# Nanobody substitutions at the interface with a bacterial cupin domain

An arginine projects from a strand of the target, a bacterial (S)-ureidoglycine aminohydrolase cupin domain-containing protein, with a loop carrying phenylalanine and proline nearby. The binder modelled against this site was a 120-residue nanobody. All structures and binding outcomes here were computed, and none was measured.

Target sequence: MNISSIIPIGREGRTAFVPPLDSYQILSDSWIEQEFHSLRTRSSQVTVGYWTGEPGRVRIEPWPYTEVCVIKAGRVAVVDSDGRQREFGPGDSFIVPKGFVGEWVTLEPAAKVFIAVE

Starting nanobody: EVQLVESGGGLVQPGGSLRLSCAASGFTSSNYAMAWFRQAPGKEREFVAESISEKRTGYGASVVGRFTMSRDDSKNTVYLQMNSLRAEDTAVYYCAANEGAEVNYEYDYWGQGTLVTVSS

Computed backbone of the complex, before any changes:
């Protein structure tokens, strides 16, 4: 195994993967997102990628995997079932645990590195 | 020997629907990803849809909301339901599969393709 085995994380040269719109309950007028996968394990137990999104809001019940998020651009928020929220911007990193019930809010055009662990 | 055989292509009017099938055989493992790609004359091959797990399906931006991929594991067959077809959907559609780890949608096995023509 050599340097050619090192895999950059990003959108350059990668196919956009768009989740189906019925994956979430859409609370905003629209929902626009794209994923760019750098690595997927044999059984798709771990996905590492880059995400971009436009402003919008969705409810997820529940998060289907533990997700590590590293915000690269823009601002996002996560809202729990009690309506409490936390906001994250560029340079922030956080984990949404599998089973979390709440909302994802893209507050402005945003991008993140993510790791989804199923 | 792994083989992928597409079927269901044909001529359809704009706004119409068509369902493609891809029958798979010869895999040594049940742990494989299946995908659809298409290639129009003079264009590069374009990602259409992929099923990477039971709950992980995604689409190319140009088809999301119009196309639906499904899988029947009892028949080792995947389907592509294409609705609201447009002239730009005219292409040869390919089924692809991978049993190994994936980096940037590289696939080990490819079918021979089925032609879809949407007349304007």
């Amino acid at each position: 195994m050599n340097i050619s085995s090192i895999i950059p994380i990003g959108r350059e040269g990668r196919t956009a993967f768009v989740p189906p719109l019925d994956s979430y309950q859409i609370l905003s007028d629209s929902w626009i997102e794209q994923e760019f996968h750098s690595l997927r394990t044999r059984s798709s137990q771990v996905t590492v990628g880059y995400w971009t999104g436009e402003p919008g809001r969705v409810r997820i019940e529940p998060w289907p995997y533990t997700e590590v998020c590293v915000i690269k651009a823009g601002r996002v928020a996560v809202v729990d079932s009690d309506g409490r929220q936390r906001e994250f911007g560029p340079g922030d990193s956080f984990i949404v645990p599998k089973g979390f019930v709440g909302e994802w809010v893209t507050l402005e055009p945003a991008a993140k590195v993510f790791i989804a662990v199923e | 020997e792994v083989q992928l055989v597409e079927s269901g292509g044909g001529l359809v009017q704009p706004g119409g629907s068509l369902r493609l099938s891809c029958a798979a055989s010869g895999f040594t493992s049940s742990n494989y990803a299946m995908a659809w790609f298409r290639q129009a004359p003079g264009k590069e091959r374009e990602f259409v849809a992929e099923s990477i797990s039971e709950k992980r399906t995604g689409y190319g931006a140009s088809v999301v909301g119009r196309f639906t991929m499904s899988r029947d594991d009892s028949k080792n067959t995947v389907y592509l339901q294409m609705n609201s077809l447009r002239a730009e959907d005219t292409a040869v559609y390919y089924c692809a599969a991978n049993e190994g780890a994936e980096v940037n949608y590289e696939y080990d096995y490819w079918g021979q393709g089925t032609l879809v023509t949407v007349s304007s």

Numbering is sequential along each chain and follows no antibody scheme. At the start, that arginine, target Arg40, formed salt bridges with binder Glu50 in CDR2 and Glu102 in CDR3, while target Phe17 lay against binder Phe47, Ile52 and Tyr105. Each step altered the baseline, meaning the best design so far, and was compared with it. Substitutions always refer to the nanobody.

Step 1. Asn31Ser + Ile52Asn changed a CDR1 residue resting on target Arg42 and Ser43 and a CDR2 residue packed against target Phe17 and Arg40. The pair was expected to reduce affinity, and no reliable binding mode emerged. Losing isoleucine's nonpolar surface may have mattered, but neither substitution was tested alone.

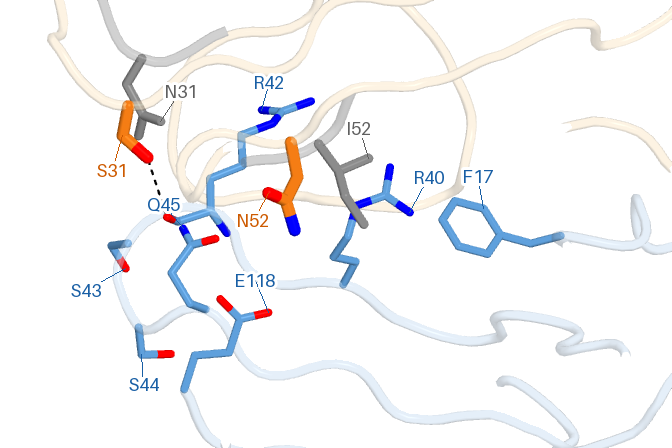
Ile52Asn + Asn31Ser near target Phe17, Arg40, Arg42 and Ser43, with old side chains gray, new ones orange and target residues blue. Here and below, any dashes link polar atoms that lie close in one sampled model; the text follows the consensus of the predictions, so the two can differ.

Step 2. Tyr59Ile replaced a CDR2 residue that lay on target Pro20 and shared a backbone hydrogen bond with target Val18. It was predicted to be severely damaging. The model could not place the nanobody with confidence, suggesting that a branched aliphatic group was a poor stand-in for a ring against proline.

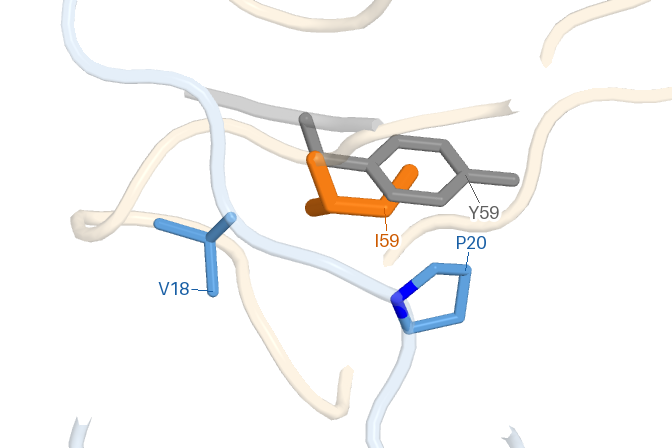
Tyr59Ile beside target Val18 and Pro20.

Step 3. Asn31Asp + Ser53Arg altered the contact with target Arg42 and Ser43, along with a CDR2 serine that grazed target Glu118. The combination was predicted to be tolerated, with no clear gain. Asp31 hydrogen-bonded to target Ser43, but Arg53 found no stable partner, so neither new charge yielded a salt bridge. The baseline stayed.

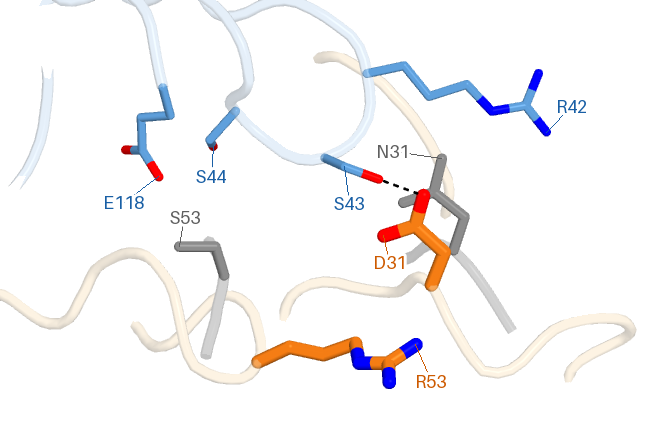
Asn31Asp + Ser53Arg near target Arg42, Ser43 and Glu118.

Step 4. Ser53Val + Tyr59Ser + Tyr105Arg replaced the serine near target Glu118, the ring on target Pro20, and a CDR3 ring covering target Thr15, Phe17 and Arg40. Expected affinity fell sharply, and the complex was uncertain. Losing Tyr59 might have sufficed, though added positive charge near target Arg40 was also suspect.

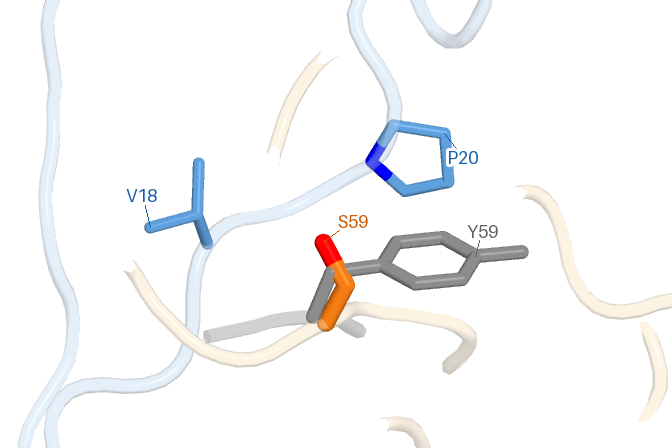
Tyr59Ser beside target Val18 and Pro20.

Step 5. Gly58Ile + Ala101Ile enlarged a CDR2 residue skimming target Phe17 and Val18 and a CDR3 residue skimming target Arg40. This was predicted to be highly damaging, leaving no dependable model. Either site may have lacked room, or the backbone may have needed glycine's flexibility.

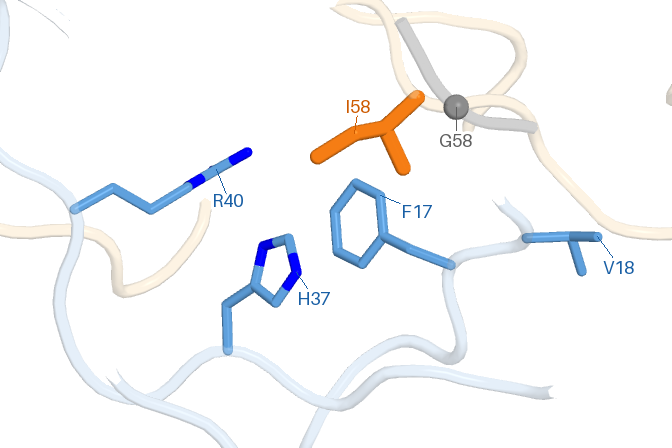
Gly58Ile near target Phe17, Val18, His37 and Arg40.

Step 6. Ser53Asn + Val103Asp + Tyr105Asp changed the serine near target Glu118, a CDR3 valine on target Ile7, and the ring over target Thr15, Phe17 and Arg40. Together they were expected to enhance affinity, and they became the baseline. Asn53 hydrogen-bonded to target Glu118, Asp103 formed a salt bridge with target Arg14, and Asp105 made only light contact. Target Arg40 lost its salt bridge to binder Glu102 but gained a backbone hydrogen bond with binder Ala101. Acidic groups plausibly suited this arginine-rich surface, although no substitution could be credited separately.

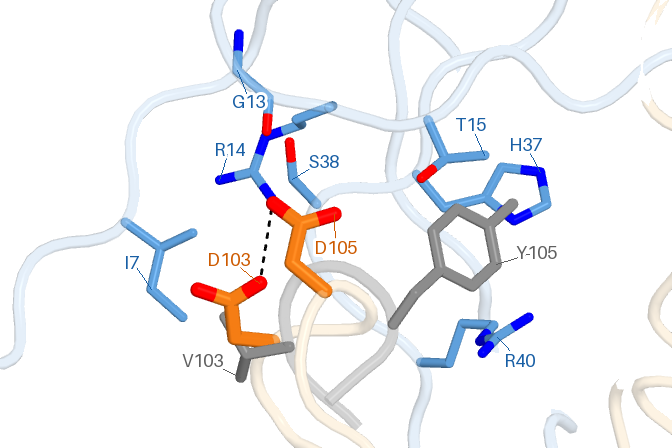
Val103Asp + Tyr105Asp near target Ile7, Arg14, Thr15 and Arg40.

Step 7. Arg56Asp + Tyr59Asn removed the ring on target Pro20 and a CDR2 arginine that paired with target Glu35 and Glu118, hydrogen-bonded to target Thr47 and leaned on target Tyr65. A large reduction in affinity was expected, and no convincing complex formed. Aspartate facing glutamates probably compounded the loss of the tyrosine.

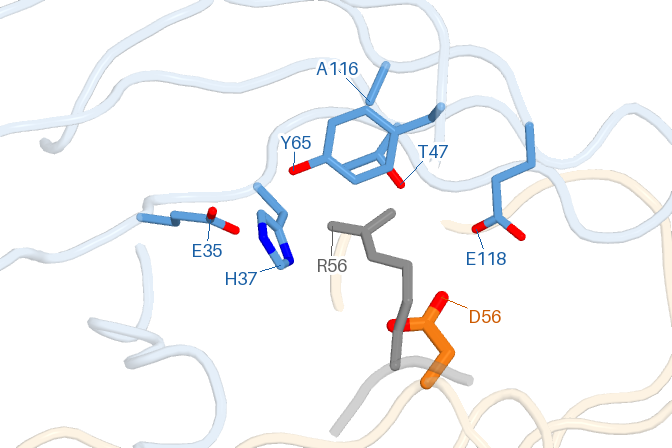
Arg56Asp among target Glu35, Thr47, Tyr65 and Glu118.

Step 8. Tyr59Arg + Asp103Thr exchanged the residues contacting target Val18, Pro20 and Arg14. The result was predicted to be very damaging. No trustworthy orientation was found, perhaps because ring packing and a charge pair were given up together.

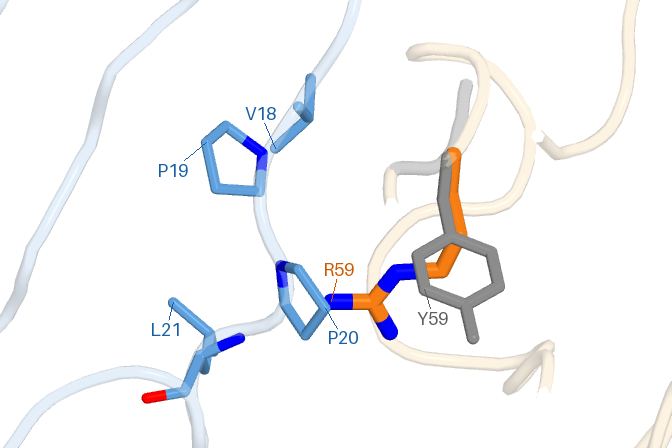
Tyr59Arg along target Val18, Pro19, Pro20 and Leu21.

Step 9. Arg56Phe + Thr57Trp put aromatics in place of the arginine between target Glu35 and Glu118 and a CDR2 threonine brushing target Phe17, Pro19 and Pro20. The pair was expected to reduce affinity greatly, and its placement was unresolved. Lost charge and added bulk were both possible causes.

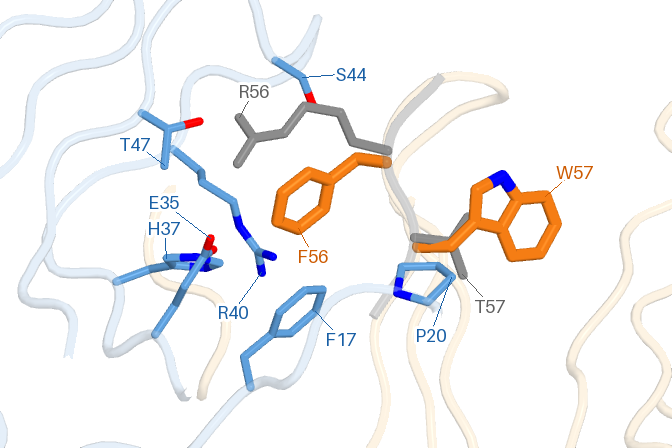
Arg56Phe + Thr57Trp near target Phe17, Pro20, Glu35 and Thr47.

Step 10. Arg56Tyr changed only the arginine contacting target Glu35, Thr47, Tyr65 and Glu118. It was predicted to be strongly damaging. Tyr56 hydrogen-bonded to target Glu35 and His37 and packed on target His37 and Arg40, but the salt bridges vanished, as did binder Ile52's contact with target Phe17 and binder Asn53's bond to target Glu118. Neutral contacts apparently could not replace a positive charge in this acidic patch.

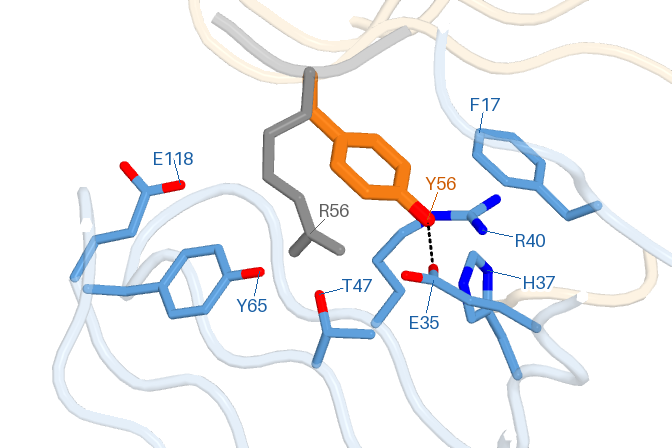
Arg56Tyr among target Glu35, His37, Arg40 and Glu118.

Step 11. Asn31Trp + Asp103Glu enlarged a residue that by now had no persistent contact and lengthened the partner of target Arg14. Expected affinity declined. Trp31 packed on target Arg42 and Ser43, while Glu103 lost the salt bridge and merely grazed target Ile7. Side-chain length may therefore have mattered as well as charge at position 103.

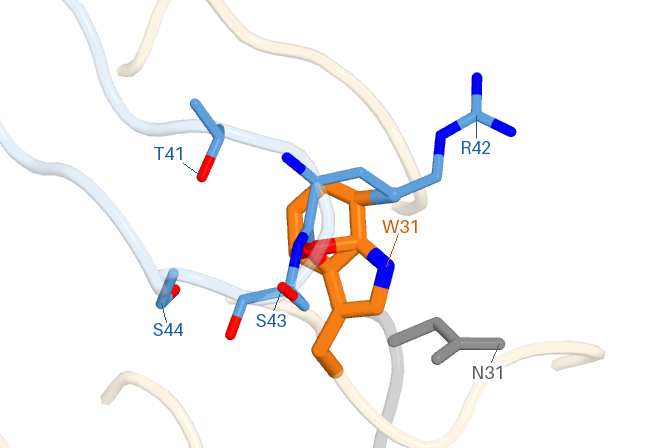
Asn31Trp beside target Thr41, Arg42, Ser43 and Ser44.

Step 12. Asn31Trp + Tyr59Trp combined the same CDR1 substitution with a larger ring at the contact with target Val18 and Pro20. The prediction was heavily damaging, with no settled binding mode. Aromatic character alone seemed insufficient at position 59, though Trp31 could have contributed.

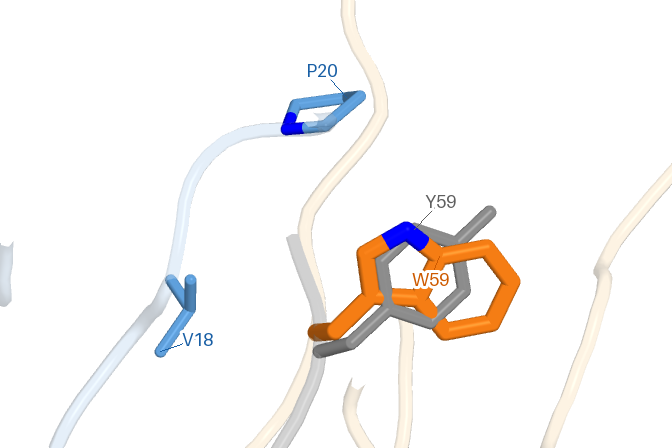
Tyr59Trp beside target Val18 and Pro20.

Step 13. Glu50Asp + Tyr59His shortened the acid paired with target Arg40 and shrank the ring on target Pro20. These were expected to reduce affinity steeply, and the modelled complex was unreliable. Both shorter side chains may have struggled to reach their partners.

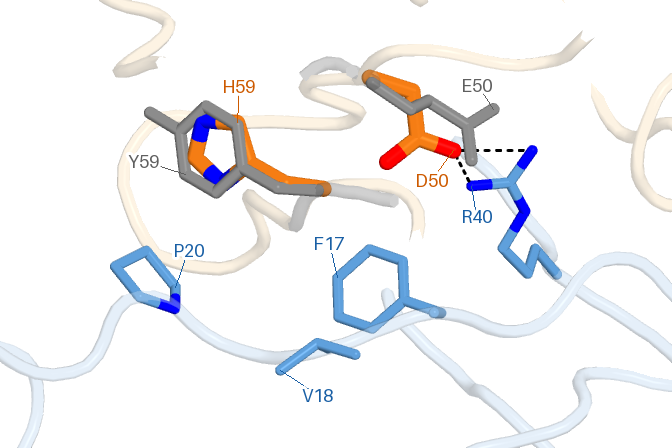
Glu50Asp + Tyr59His near target Phe17, Val18, Pro20 and Arg40.

Step 14. Thr57Asp charged the position lightly touching target Phe17, Pro19 and Pro20. It was predicted to be damaging. Asp57 remained in loose contact, while binder Asn53 lost its bond to target Glu118 and binder Arg56 left target Tyr65. A carboxylate was probably ill suited to the nonpolar loop.

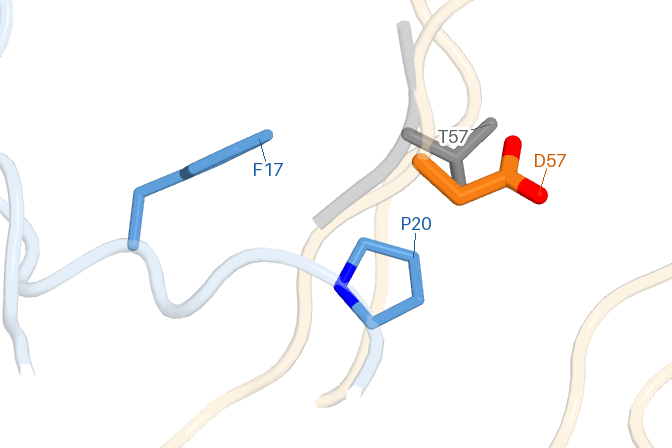
Thr57Asp beside target Phe17 and Pro20.

Step 15. Ile52Leu + Asp103Ser + Asp105Asn altered the isoleucine against target Phe17, Arg40 and Ser44 and neutralized both aspartates near target Arg14. The set was expected to reduce affinity. Leu52 kept only its packing on target Arg40, and Ser103 and Asn105 made glancing contacts. Poorer shape fit and the missing salt bridge could each have played a part.

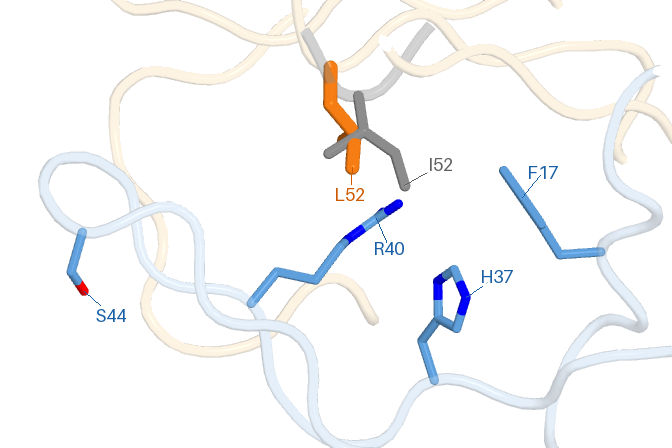
Ile52Leu near target Phe17, Arg40 and Ser44.

Step 16. Thr57Leu placed a hydrophobic side chain at the loose contact with target Phe17, Pro19 and Pro20. It was predicted to be tolerated, leaving the baseline unchanged. Leu57 packed on target Pro20, so the site appeared to accept nonpolar bulk without clearly rewarding it.

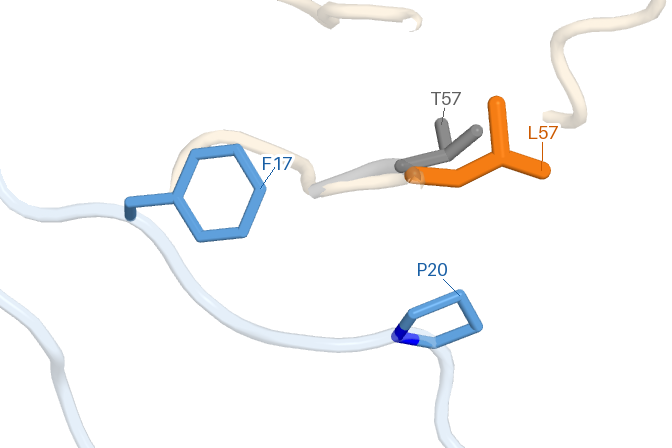
Thr57Leu beside target Phe17 and Pro20.

Step 17. Asn104Pro replaced a CDR3 residue then resting on target His37 and Arg40. It was predicted to be highly advantageous and was carried forward. Pro104 lay along target His37, Ser38, Leu39 and Arg40. Binder Asp105 gained a hydrogen bond to the backbone of target Thr15, and framework Val64 reached target Leu21, although binder Ala101 lost its bond to target Arg40. Proline likely stiffened the loop in a shape that fitted the strand.

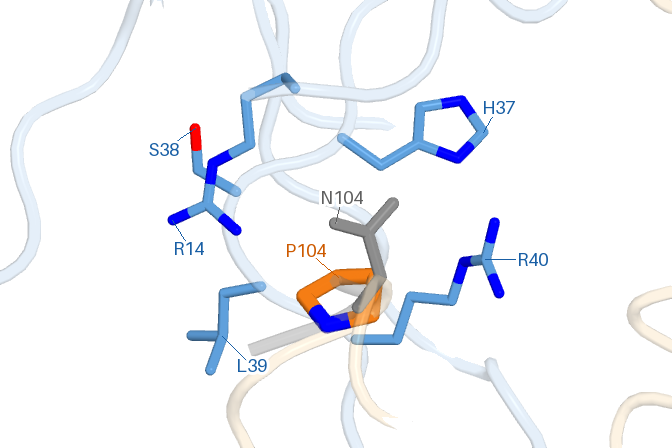
Asn104Pro along target His37, Ser38, Leu39 and Arg40.

Step 18. Thr57Met + Gly100Tyr changed the threonine near target Phe17, Pro19 and Pro20 and a CDR3 glycine skirting target Arg40, Thr41 and Arg42. The pair was expected to enhance affinity and joined the baseline. Tyr100 packed on target Thr41, Arg42 and Ser43, while Met57 stayed peripheral. Binder Asn98 gained a hydrogen bond to target Arg40, and binder Ile52 one to target Ser44. The contacts pointed to the tyrosine, but its effect was not isolated.

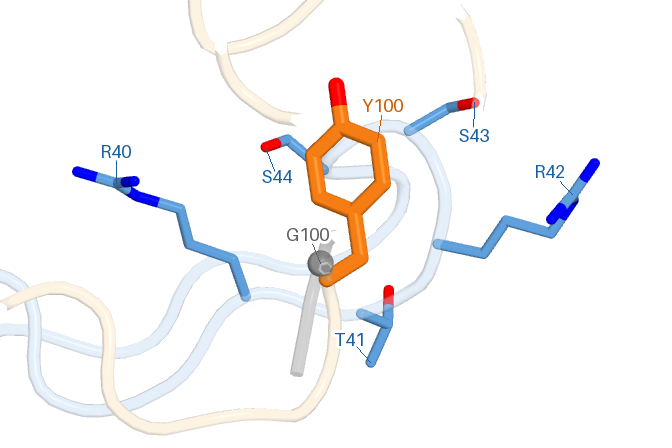
Gly100Tyr beside target Thr41, Arg42 and Ser43.

Step 19. Asn53His + Tyr59Val replaced an asparagine bonded to target Ser43 and Glu118 and the tyrosine on target Val18 and Pro20. This was predicted to be damaging. His53 held target Glu118 but lost target Ser43, and Val59 kept the backbone bond without covering target Pro20. That bond alone seemed unable to do the tyrosine's job, though both substitutions may have cost something.

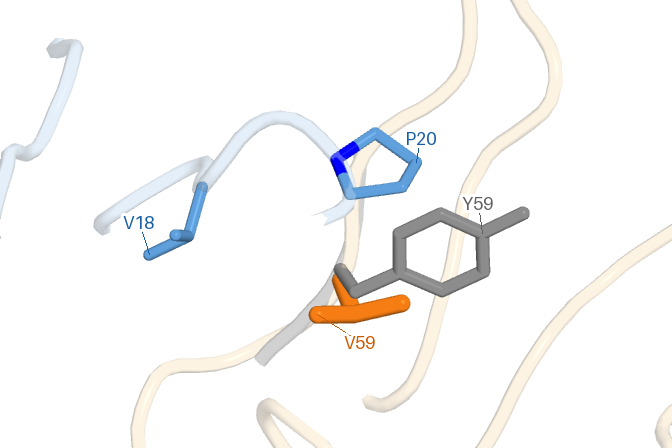
Tyr59Val beside target Val18 and Pro20.

The best design was that of step 18, carrying Ser53Asn + Thr57Met + Gly100Tyr + Val103Asp + Asn104Pro + Tyr105Asp. Its interface was modelled with confidence, and it was predicted to be far more favorable than the start.

Final nanobody: EVQLVESGGGLVQPGGSLRLSCAASGFTSSNYAMAWFRQAPGKEREFVAESINEKRMGYGASVVGRFTMSRDDSKNTVYLQMNSLRAEDTAVYYCAANEYAEDPDEYDYWGQGTLVTVSS

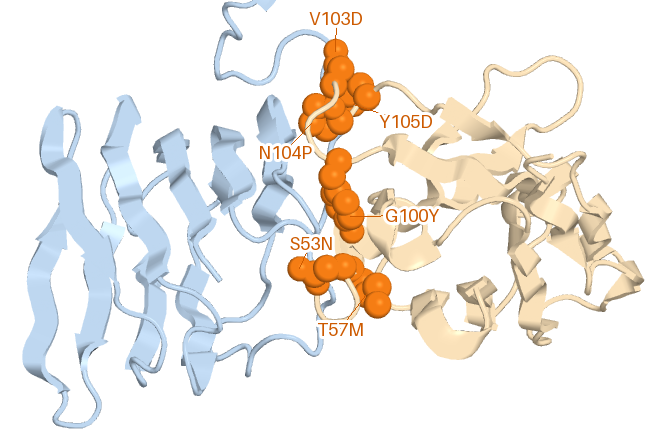
The final complex, with the target pale blue, the binder pale orange and side chains that differ from the start as orange spheres.

The predictions favored a binder that surrounded target Arg40 with the charge of Glu50, hydrogen bonds from Asn98 and the Ala101 backbone, and packing from Ile52 and Pro104, while Phe47 and Ile52 covered target Phe17. Single substitutions gave the firmest support to binder Tyr59 on target Pro20, Arg56 by target Glu118, and Pro104 along the strand. Combined substitutions also favored short acids at binder positions 103 and 105 near target Arg14, asparagine at 53, and tyrosine at 100 over the loop around target Arg42. They argued against replacing Tyr59, removing the positive charge at 56, placing an acid at 57, or enlarging positions 58 and 101 together.